# A minibinder on the helices and loop of a DUF2225 protein

The surface this binder covers, on a DUF2225 domain-containing protein from Thermotogales, runs from a loop across neighbouring helices. It offers a stretch of nonpolar side chains, bordered by tyrosines and positively charged residues. The 63-residue binder meets it with four strands and the adjoining loops. All structures and binding outcomes here come from a predictive model, and none was measured.

Target sequence: MNQPLQMYDKKYKCPICSNITVSKKVFTDKIIIKSYDEDMKPNYEGVNPLLYSVVVCSQCFYTALEQDFEHQVSPIYMEEVRKVQNEINIPEGISFSQERDHKTAIFAYALATLFYNAKKQPCRVAEMYLRMAWLYREMSDKENELKALARALVYFEECYTKANLDTEKEPMVLFYLGEISYKLGKIEDATKWFSRLVTDYRNVNSFYVKAGRDRWQSIREETR

Starting binder sequence: MKYVSFPKSEAKDALKKLLEELKEKGEEPMVIPVDFPSNSDKDPDYVLVHTDSGKLYLLEFKR

Folding the sequences together gives this model.
Amino acid sequence: MNQPLQMYDKKYKCPICSNITVSKKVFTDKIIIKSYDEDMKPNYEGVNPLLYSVVVCSQCFYTALEQDFEHQVSPIYMEEVRKVQNEINIPEGISFSQERDHKTAIFAYALATLFYNAKKQPCRVAEMYLRMAWLYREMSDKENELKALARALVYFEECYTKANLDTEKEPMVLFYLGEISYKLGKIEDATKWFSRLVTDYRNVNSFYVKAGRDRWQSIREETR
Amino acid sequence: MKYVSFPKSEAKDALKKLLEELKEKGEEPMVIPVDFPSNSDKDPDYVLVHTDSGKLYLLEFKR
């Protein structure tokens, strides 16, 4: 009995150089989440979509999440984006269009941080470091997981203070501020973030409000 | 991103010097072996170094 295909090649047009870039995409009906970690990291069955969330242009190495990749870059950021792009030199033996292992996916996320920083998008930078931390966790690389989380925290703090967050996004940001602070041993900070999440959004039906409430209670029981 | 190539015989010293320089600047670099053309031997062909300031180094170790 043959296994059905789990992924396909999807074409993306680079907004910088117009190159058609191929990247793997997991079929939607093959995305199966079997569990979540305490920080709401999804654990997949079969192929892992976290490995393919980021598209890397095969010609100019412009890098972004697949949902952002084809968006036009604002003219006010283009000079810095081109500066980042011109400094990137990737040898021919490295490809992002084929199946990815964890190390290749982490490299792609690292490239994405350069471009999201150039575009002044700290919420996206935070998300890239968080996904890198999750991949390090899957590799049992605790040292690099904690380093990536520390970086994610800095950018989630910037995201919270500088971005115009709405009621859909702010609960998620507050949850990660609390959870990452806790994992880094900053218990007082974690408590303040979770308290703010649960209090300010008590009447909002959000996955992150429920998760934050449960997580905060669990943490208080551990640290009695 | 900086791409730098070394003979394999110099790989450990070159990486060590880079990491020491970064740590003297107060950075906590992430070090990622990238084994695209080779298997997971103890001497990888590439190492990615990702700094706190957001810079990338790709070190290639040539045989």

Substitutions are always in the binder, and every residue numbered 87 or higher belongs to the target. Each trial is built on and compared with the running best, initially the starting design.

## The strands and loops over the central surface

Trial 1 puts tryptophan in place of His50 and scores below the starting design. On the third strand, the histidine rests against the target's Ala110, Tyr129 and Met132 and hydrogen-bonds to Tyr129, while its backbone bonds to Arg151. The variant cannot be placed reliably, but its larger ring may be too bulky to keep that arrangement.

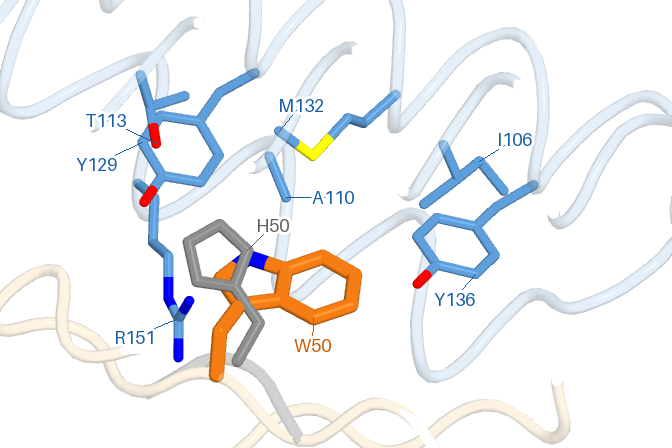
Tryptophan (orange) in place of His50 (gray), with target residues in blue, including Ala110, Tyr129 and Met132. Here and below, any dashes link polar atoms that lie close in one sampled model; a bond that most other predictions lack is treated as absent in the text.

Trial 2, with glutamine in place of Met1 and valine in place of His50, comes out behind in the prediction. Met1, at the binder's tip, lies against the target's Ile88 and Phe107. The new contacts are uncertain. Glutamine may be too polar for those neighbours, and valine's side chain cannot hydrogen-bond to Tyr129, so either could be responsible.

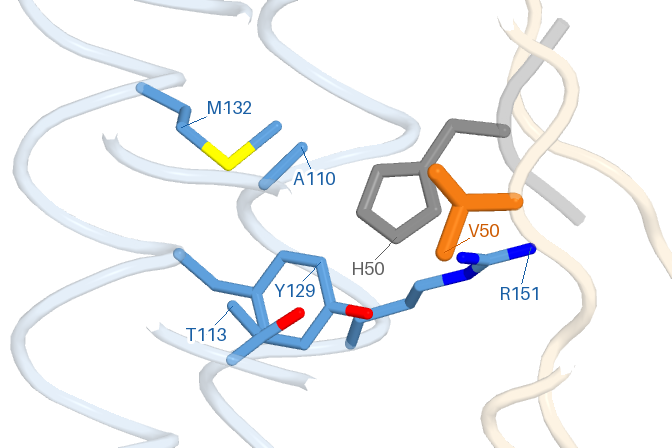
Valine in place of His50, with the target's Ala110, Tyr129 and Met132.

Trial 3 combines phenylalanine in place of Tyr46 with valine in place of Leu56, giving a much poorer predicted binder. Tyr46, on the third strand, meets the target loop at Pro91 and Ile94. Leu56, on the fourth, covers the helical residues Ala110, Leu111 and Leu114. No dependable pose emerges. Valine may fall short of that patch, though the loss of tyrosine's hydroxyl could also matter.

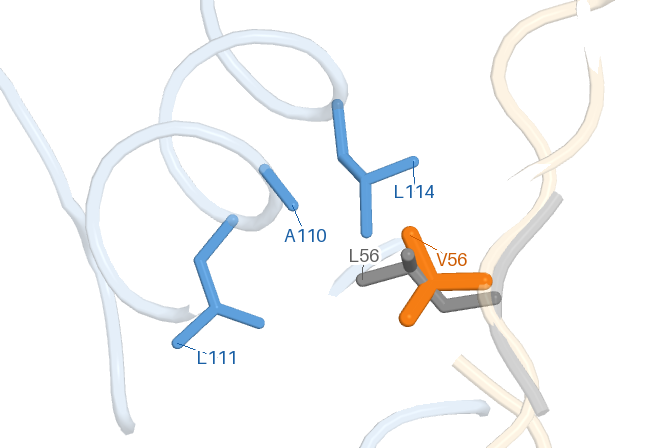
Valine in place of Leu56, with the target's Ala110, Leu111 and Leu114.

In trial 4, glutamate in place of Asp52 and isoleucine in place of Leu58 are expected to reduce affinity sharply. The loop residue Asp52 leans on the target's Arg151, and Leu58, on the fourth strand, touches Pro91 and Phe107. Both substitutions preserve chemical character, which suggests that length or branching matters, although the modelled complex is too uncertain to show how.

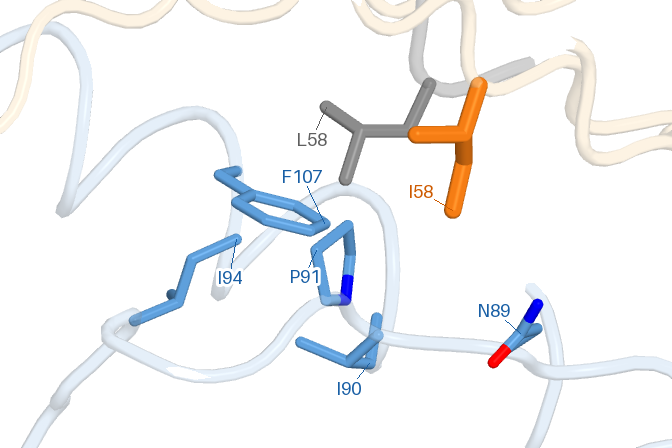
Isoleucine in place of Leu58, with the target's Pro91, Ile94 and Phe107.

Trial 5 brings tyrosine in place of Phe36 and lysine in place of Leu48, and it scores far below the running best. Phe36 reaches from a loop to the target's Ile94 and Thr104, while Leu48, on the third strand, sits against Phe107. Burying lysine's charge there would probably be costly, but the variant has no trustworthy pose to confirm this.

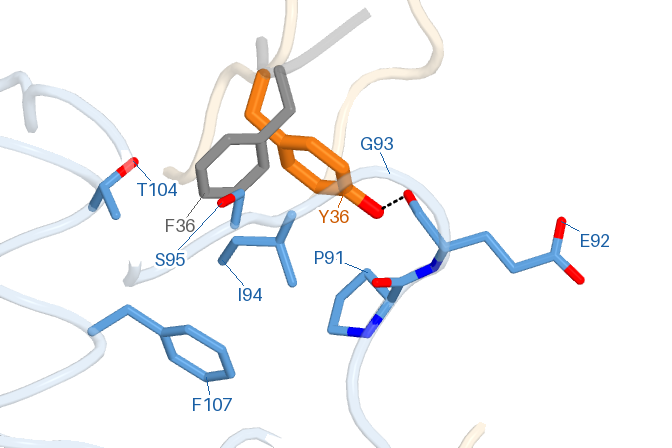
Tyrosine in place of Phe36, with the target's Ile94, Thr104 and Phe107.

## The flanks, by the target's loop and its basic helix

With threonine in place of Pro29, trial 6 comes out ahead in the prediction. Either residue, at the start of the second strand, makes a backbone hydrogen bond to the target's Lys147. The difference appears next door, where the binder's Glu28 gains a salt bridge with Arg151. Threonine suits strands and frees the backbone from proline's ring, which may let its neighbour adjust. Thr29 is carried forward.

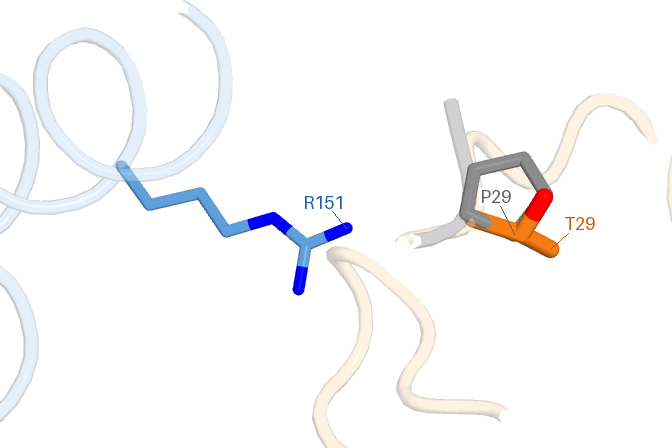
Threonine in place of Pro29, with the target's Arg151.

Trial 7 puts leucine in place of Tyr3 and asparagine in place of Asp43, and the pair is expected to enhance affinity. On the first strand, leucine touches the target's Asn89 and Pro91, just as tyrosine does. Loop position 43 has no lasting contact with the target in either form. The contacts therefore do not explain the gain, and both substitutions join the running best.

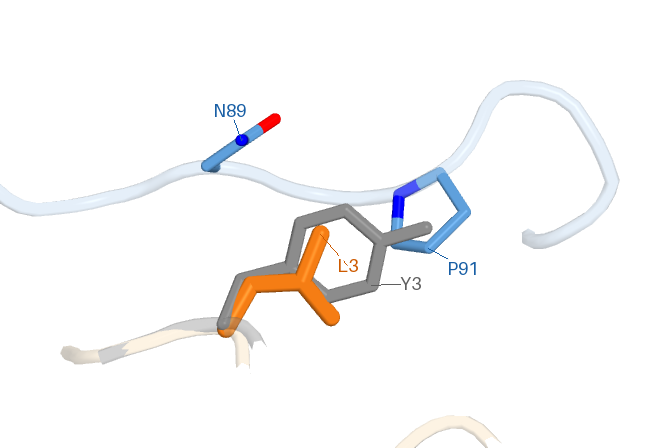
Leucine in place of Tyr3, with the target's Asn89 and Pro91.

Trial 8, with glutamate in place of Leu3 and arginine in place of Val34, is a far poorer predicted binder. Leu3 lies on the target's Asn89 and Pro91, and Val34, on the second strand, only grazes Lys103 and Phe107. The variant's placement is unresolved. A charge against Pro91 could be unfavorable, as could arginine beside the like-charged Lys103.

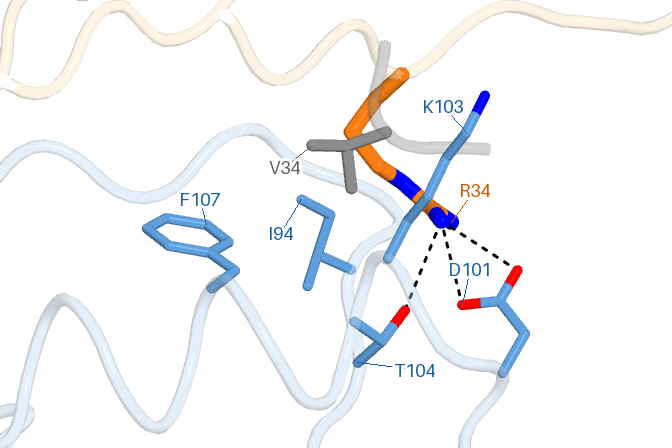
Arginine in place of Val34, with the target's Asp101, Lys103 and Phe107.

Trial 9 takes tyrosine in place of Phe36 on its own and scores below the running best. Here phenylalanine contacts the target's Ile94. Tyrosine keeps that contact and also touches and hydrogen-bonds to Thr104. An added hydrogen bond need not be a net gain, and this one may not repay the cost of stripping water from the hydroxyl.

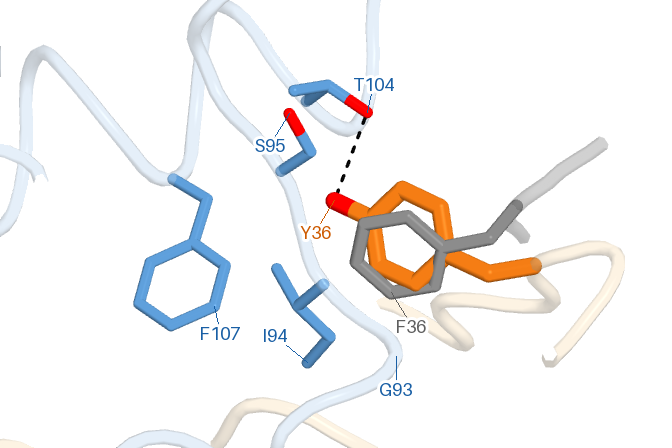
Tyrosine in place of Phe36, with the target's Gly93, Ile94 and Thr104.

In trial 10, threonine in place of Met30 and tyrosine in place of Thr51 leave the design far behind in the prediction. Met30 extends from the second strand among the target's Tyr136, Asn144, Lys147, Ala148 and Arg151. Thr51, on the third strand, bonds to Arg151 through its backbone. Threonine is probably too short to fill methionine's space, but with two changes and no reliable structure, the cause stays open.

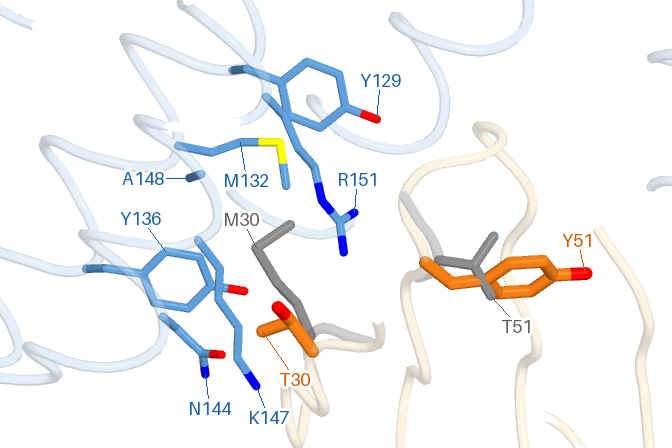
Threonine in place of Met30 and tyrosine in place of Thr51, laid onto the earlier design's pose, with the target's Tyr136, Asn144, Lys147 and Arg151.

Trial 11 places glutamine in place of Leu3, which is expected to reduce affinity greatly. Glutamine still touches the target's Pro91, but trades leucine's packing against Asn89 for a hydrogen bond to it. Since this is the only substitution, it suggests that nonpolar surface serves position 3 better than a polar partner for Asn89.

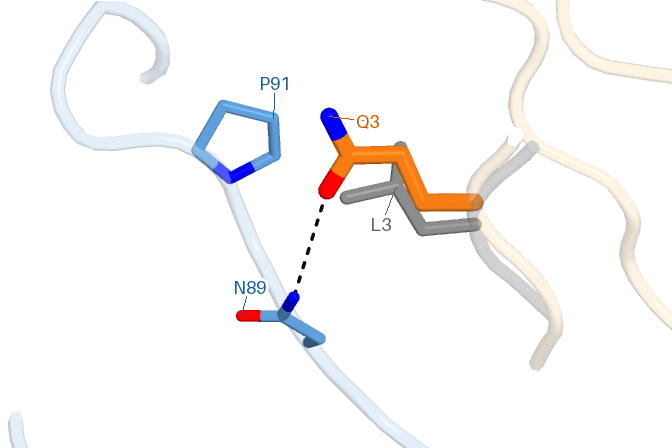
Glutamine in place of Leu3, with the target's Asn89 and Pro91.

Trial 12 pairs arginine in place of Tyr46 with asparagine in place of Thr51 and scores far below the running best. Tyr46 covers the target's Pro91 and Ile94, and a flexible, charged side chain may replace its ring poorly. Asparagine favors strands less than threonine and might disturb the backbone bond to Arg151. Both ideas are tentative, because the prediction settles on no clear pose.

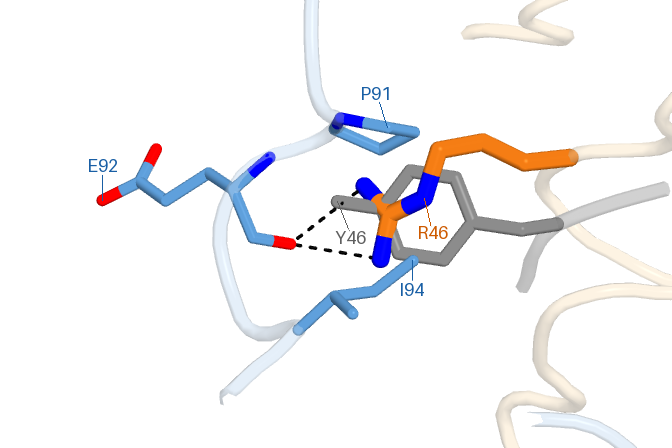
Arginine in place of Tyr46, with the target's Pro91, Glu92 and Ile94.

## Around the target's Lys103 and Phe107

Trial 13, with asparagine in place of Val31 and tryptophan in place of Ile32, gives a poorer predicted binder. Both sit on the second strand, and position 31 keeps its backbone bond to the target's Asn144. Ile32 touches Lys103, Tyr136 and Met139, whereas tryptophan lies against Lys103 and Ile106 and hydrogen-bonds to the Lys103 backbone. Elsewhere in the binder, Glu28 gains a salt bridge with Lys147 and Pro33 meets Lys103, but Leu58 loses Phe107. The lost nonpolar contacts may outweigh the additions.

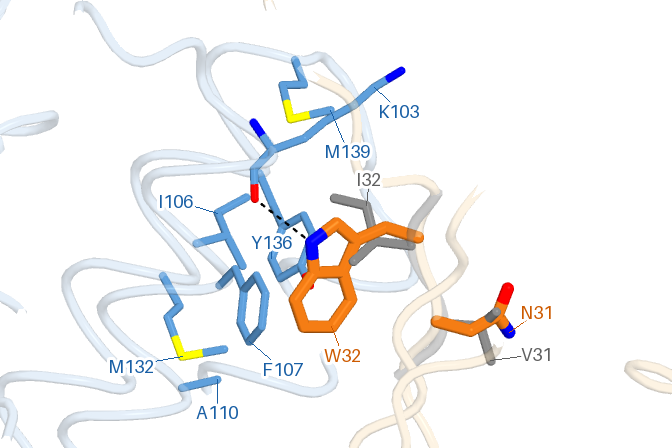
Tryptophan in place of Ile32 and asparagine in place of Val31, with the target's Lys103, Ile106, Tyr136 and Met139.

With leucine in place of Phe36, trial 14 scores about level with the running best. The contact shifts from the target's Ile94 to Gly93. Taken with the tyrosine result, this suggests that nonpolar character matters more here than an aromatic ring. The running best keeps Phe36.

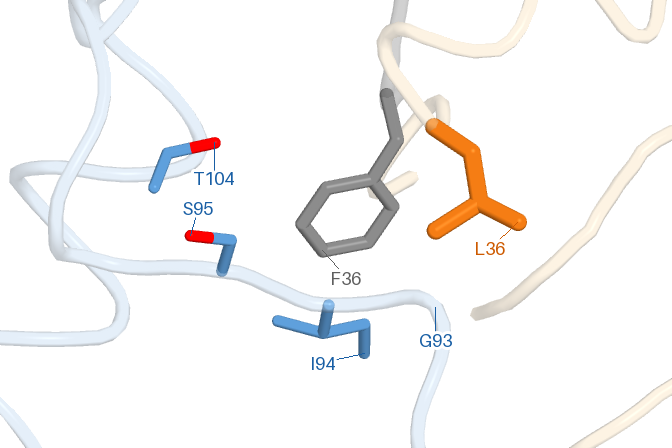
Leucine in place of Phe36, with the target's Gly93, Ile94 and Thr104.

Trial 15 introduces aspartate in place of Glu28 and leucine in place of Ile32, and it scores above the running best. At loop position 28, the shorter acid forms its salt bridge with the target's Lys147 instead of Arg151, while keeping its backbone bond to Arg151. Leu32 stays on Lys103 and exchanges Tyr136 and Met139 for Ile106, and the binder's Met30 also leaves Tyr136. The new charge pairing, leucine's shape or both may help, and both substitutions are carried forward.

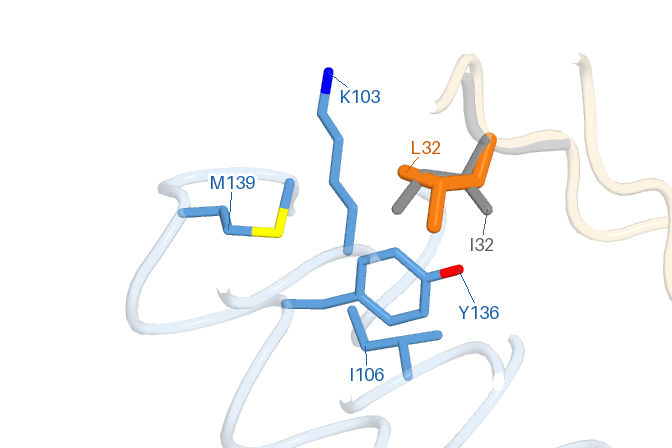
Leucine in place of Ile32, with the target's Lys103, Ile106, Tyr136 and Met139.

In trial 16, histidine in place of Phe36 and leucine in place of His50 are expected to reduce affinity steeply. Phe36 now contacts the target's Ile94, Thr104 and Phe107, whereas the more polar histidine merely brushes Gly93. Leu50 keeps the backbone bond to Arg151 but loses Ala110 and Tyr129, hydrogen bond included. The binder's Val34 gains Phe107, yet Met30 leaves Tyr129, and the backbone bonds from Val31 to Asn144 and Pro33 to Lys103 disappear. Together, the substitutions seem to loosen the second strand's hold as well as their own.

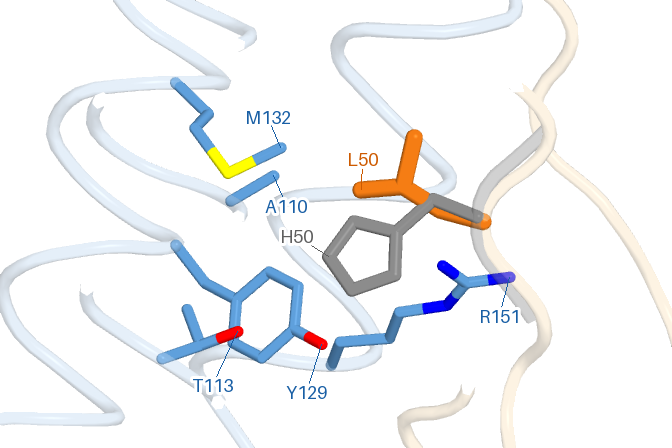
Leucine in place of His50, with the target's Ala110, Tyr129 and Arg151.

Trial 17 puts asparagine in place of Leu58 and comes out far behind in the prediction. Leucine spans the target's loop and helix by touching Pro91 and Phe107. The variant cannot be positioned with confidence, but a small polar amide is probably a poor match for those two nonpolar rings.

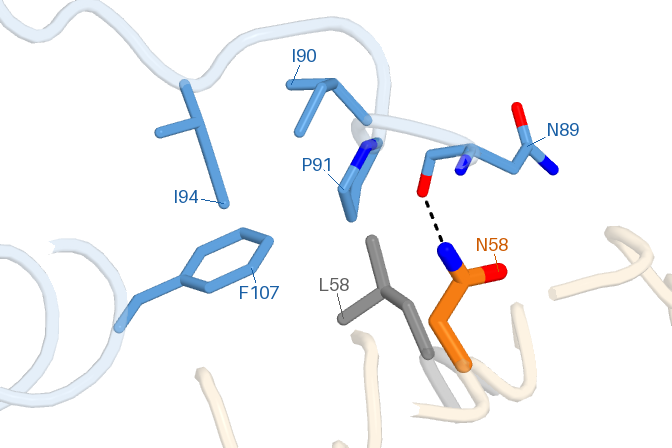
Asparagine in place of Leu58, with the target's Pro91, Ile94 and Phe107.

Trial 18, with arginine in place of Lys2 and isoleucine in place of Leu32, yields a poorer predicted binder. Position 2, on the first strand, only skims the target's Glu87 either way. Isoleucine keeps Lys103 but swaps Ile106 for Met139, and the binder's Met30 moves from Tyr129 to Tyr136. This fits a preference for leucine at position 32, although arginine may contribute.

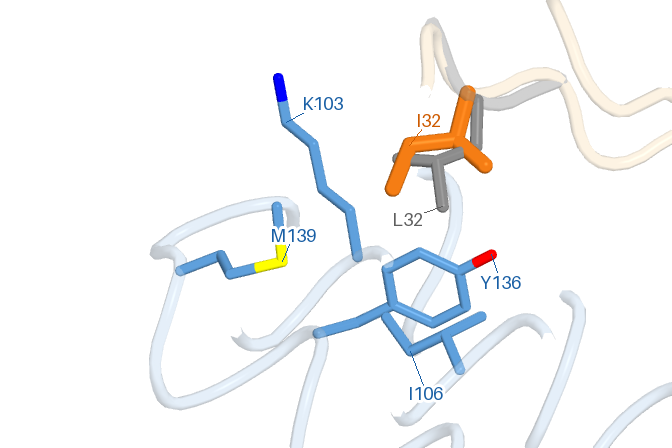
Isoleucine in place of Leu32, with the target's Lys103, Ile106, Tyr136 and Met139.

## The whole interface

The overall best is the design from trial 15, which carries Leu3, Asp28, Thr29, Leu32 and Asn43. It scores far above the start, and its interface is predicted with confidence.

Final binder sequence: MKLVSFPKSEAKDALKKLLEELKEKGEDTMVLPVDFPSNSDKNPDYVLVHTDSGKLYLLEFKR

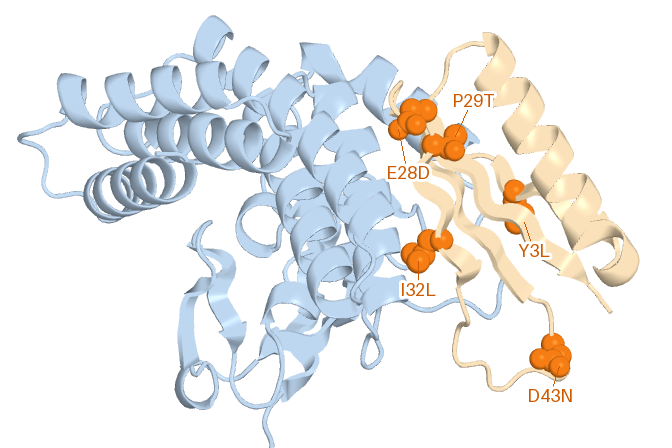
The final complex, with the target pale blue, the binder pale orange and the side chains that differ from the start as orange spheres.

The predictions favor nonpolar cover over the target's loop and the helix bearing Phe107, supplied by the binder's Met1, Leu3, Phe36, Tyr46, Leu48, Leu56 and Leu58. The clearest evidence is at positions 3 and 58, where a polar amide alone is heavily penalized, and at position 36, which accepts leucine but fares worse with tyrosine.

Toward the target's Tyr129, Lys147 and Arg151, the favored design has a compact, hydrogen-bonding histidine at position 50, a long methionine at 30, threonine at 29 and an acid at 28. Leucine at 32 meets Lys103 and Ile106, and backbone hydrogen bonds secure the second and third strands. Several of these preferences rest on paired substitutions and are less certain.

The predictions argue against charges on the nonpolar stretch, against replacing His50 with a bulky or aliphatic residue and, more tentatively, against shortening Met30 or Leu56. They also caution against choosing a polar side chain at position 3 or 36 just because it adds a hydrogen bond.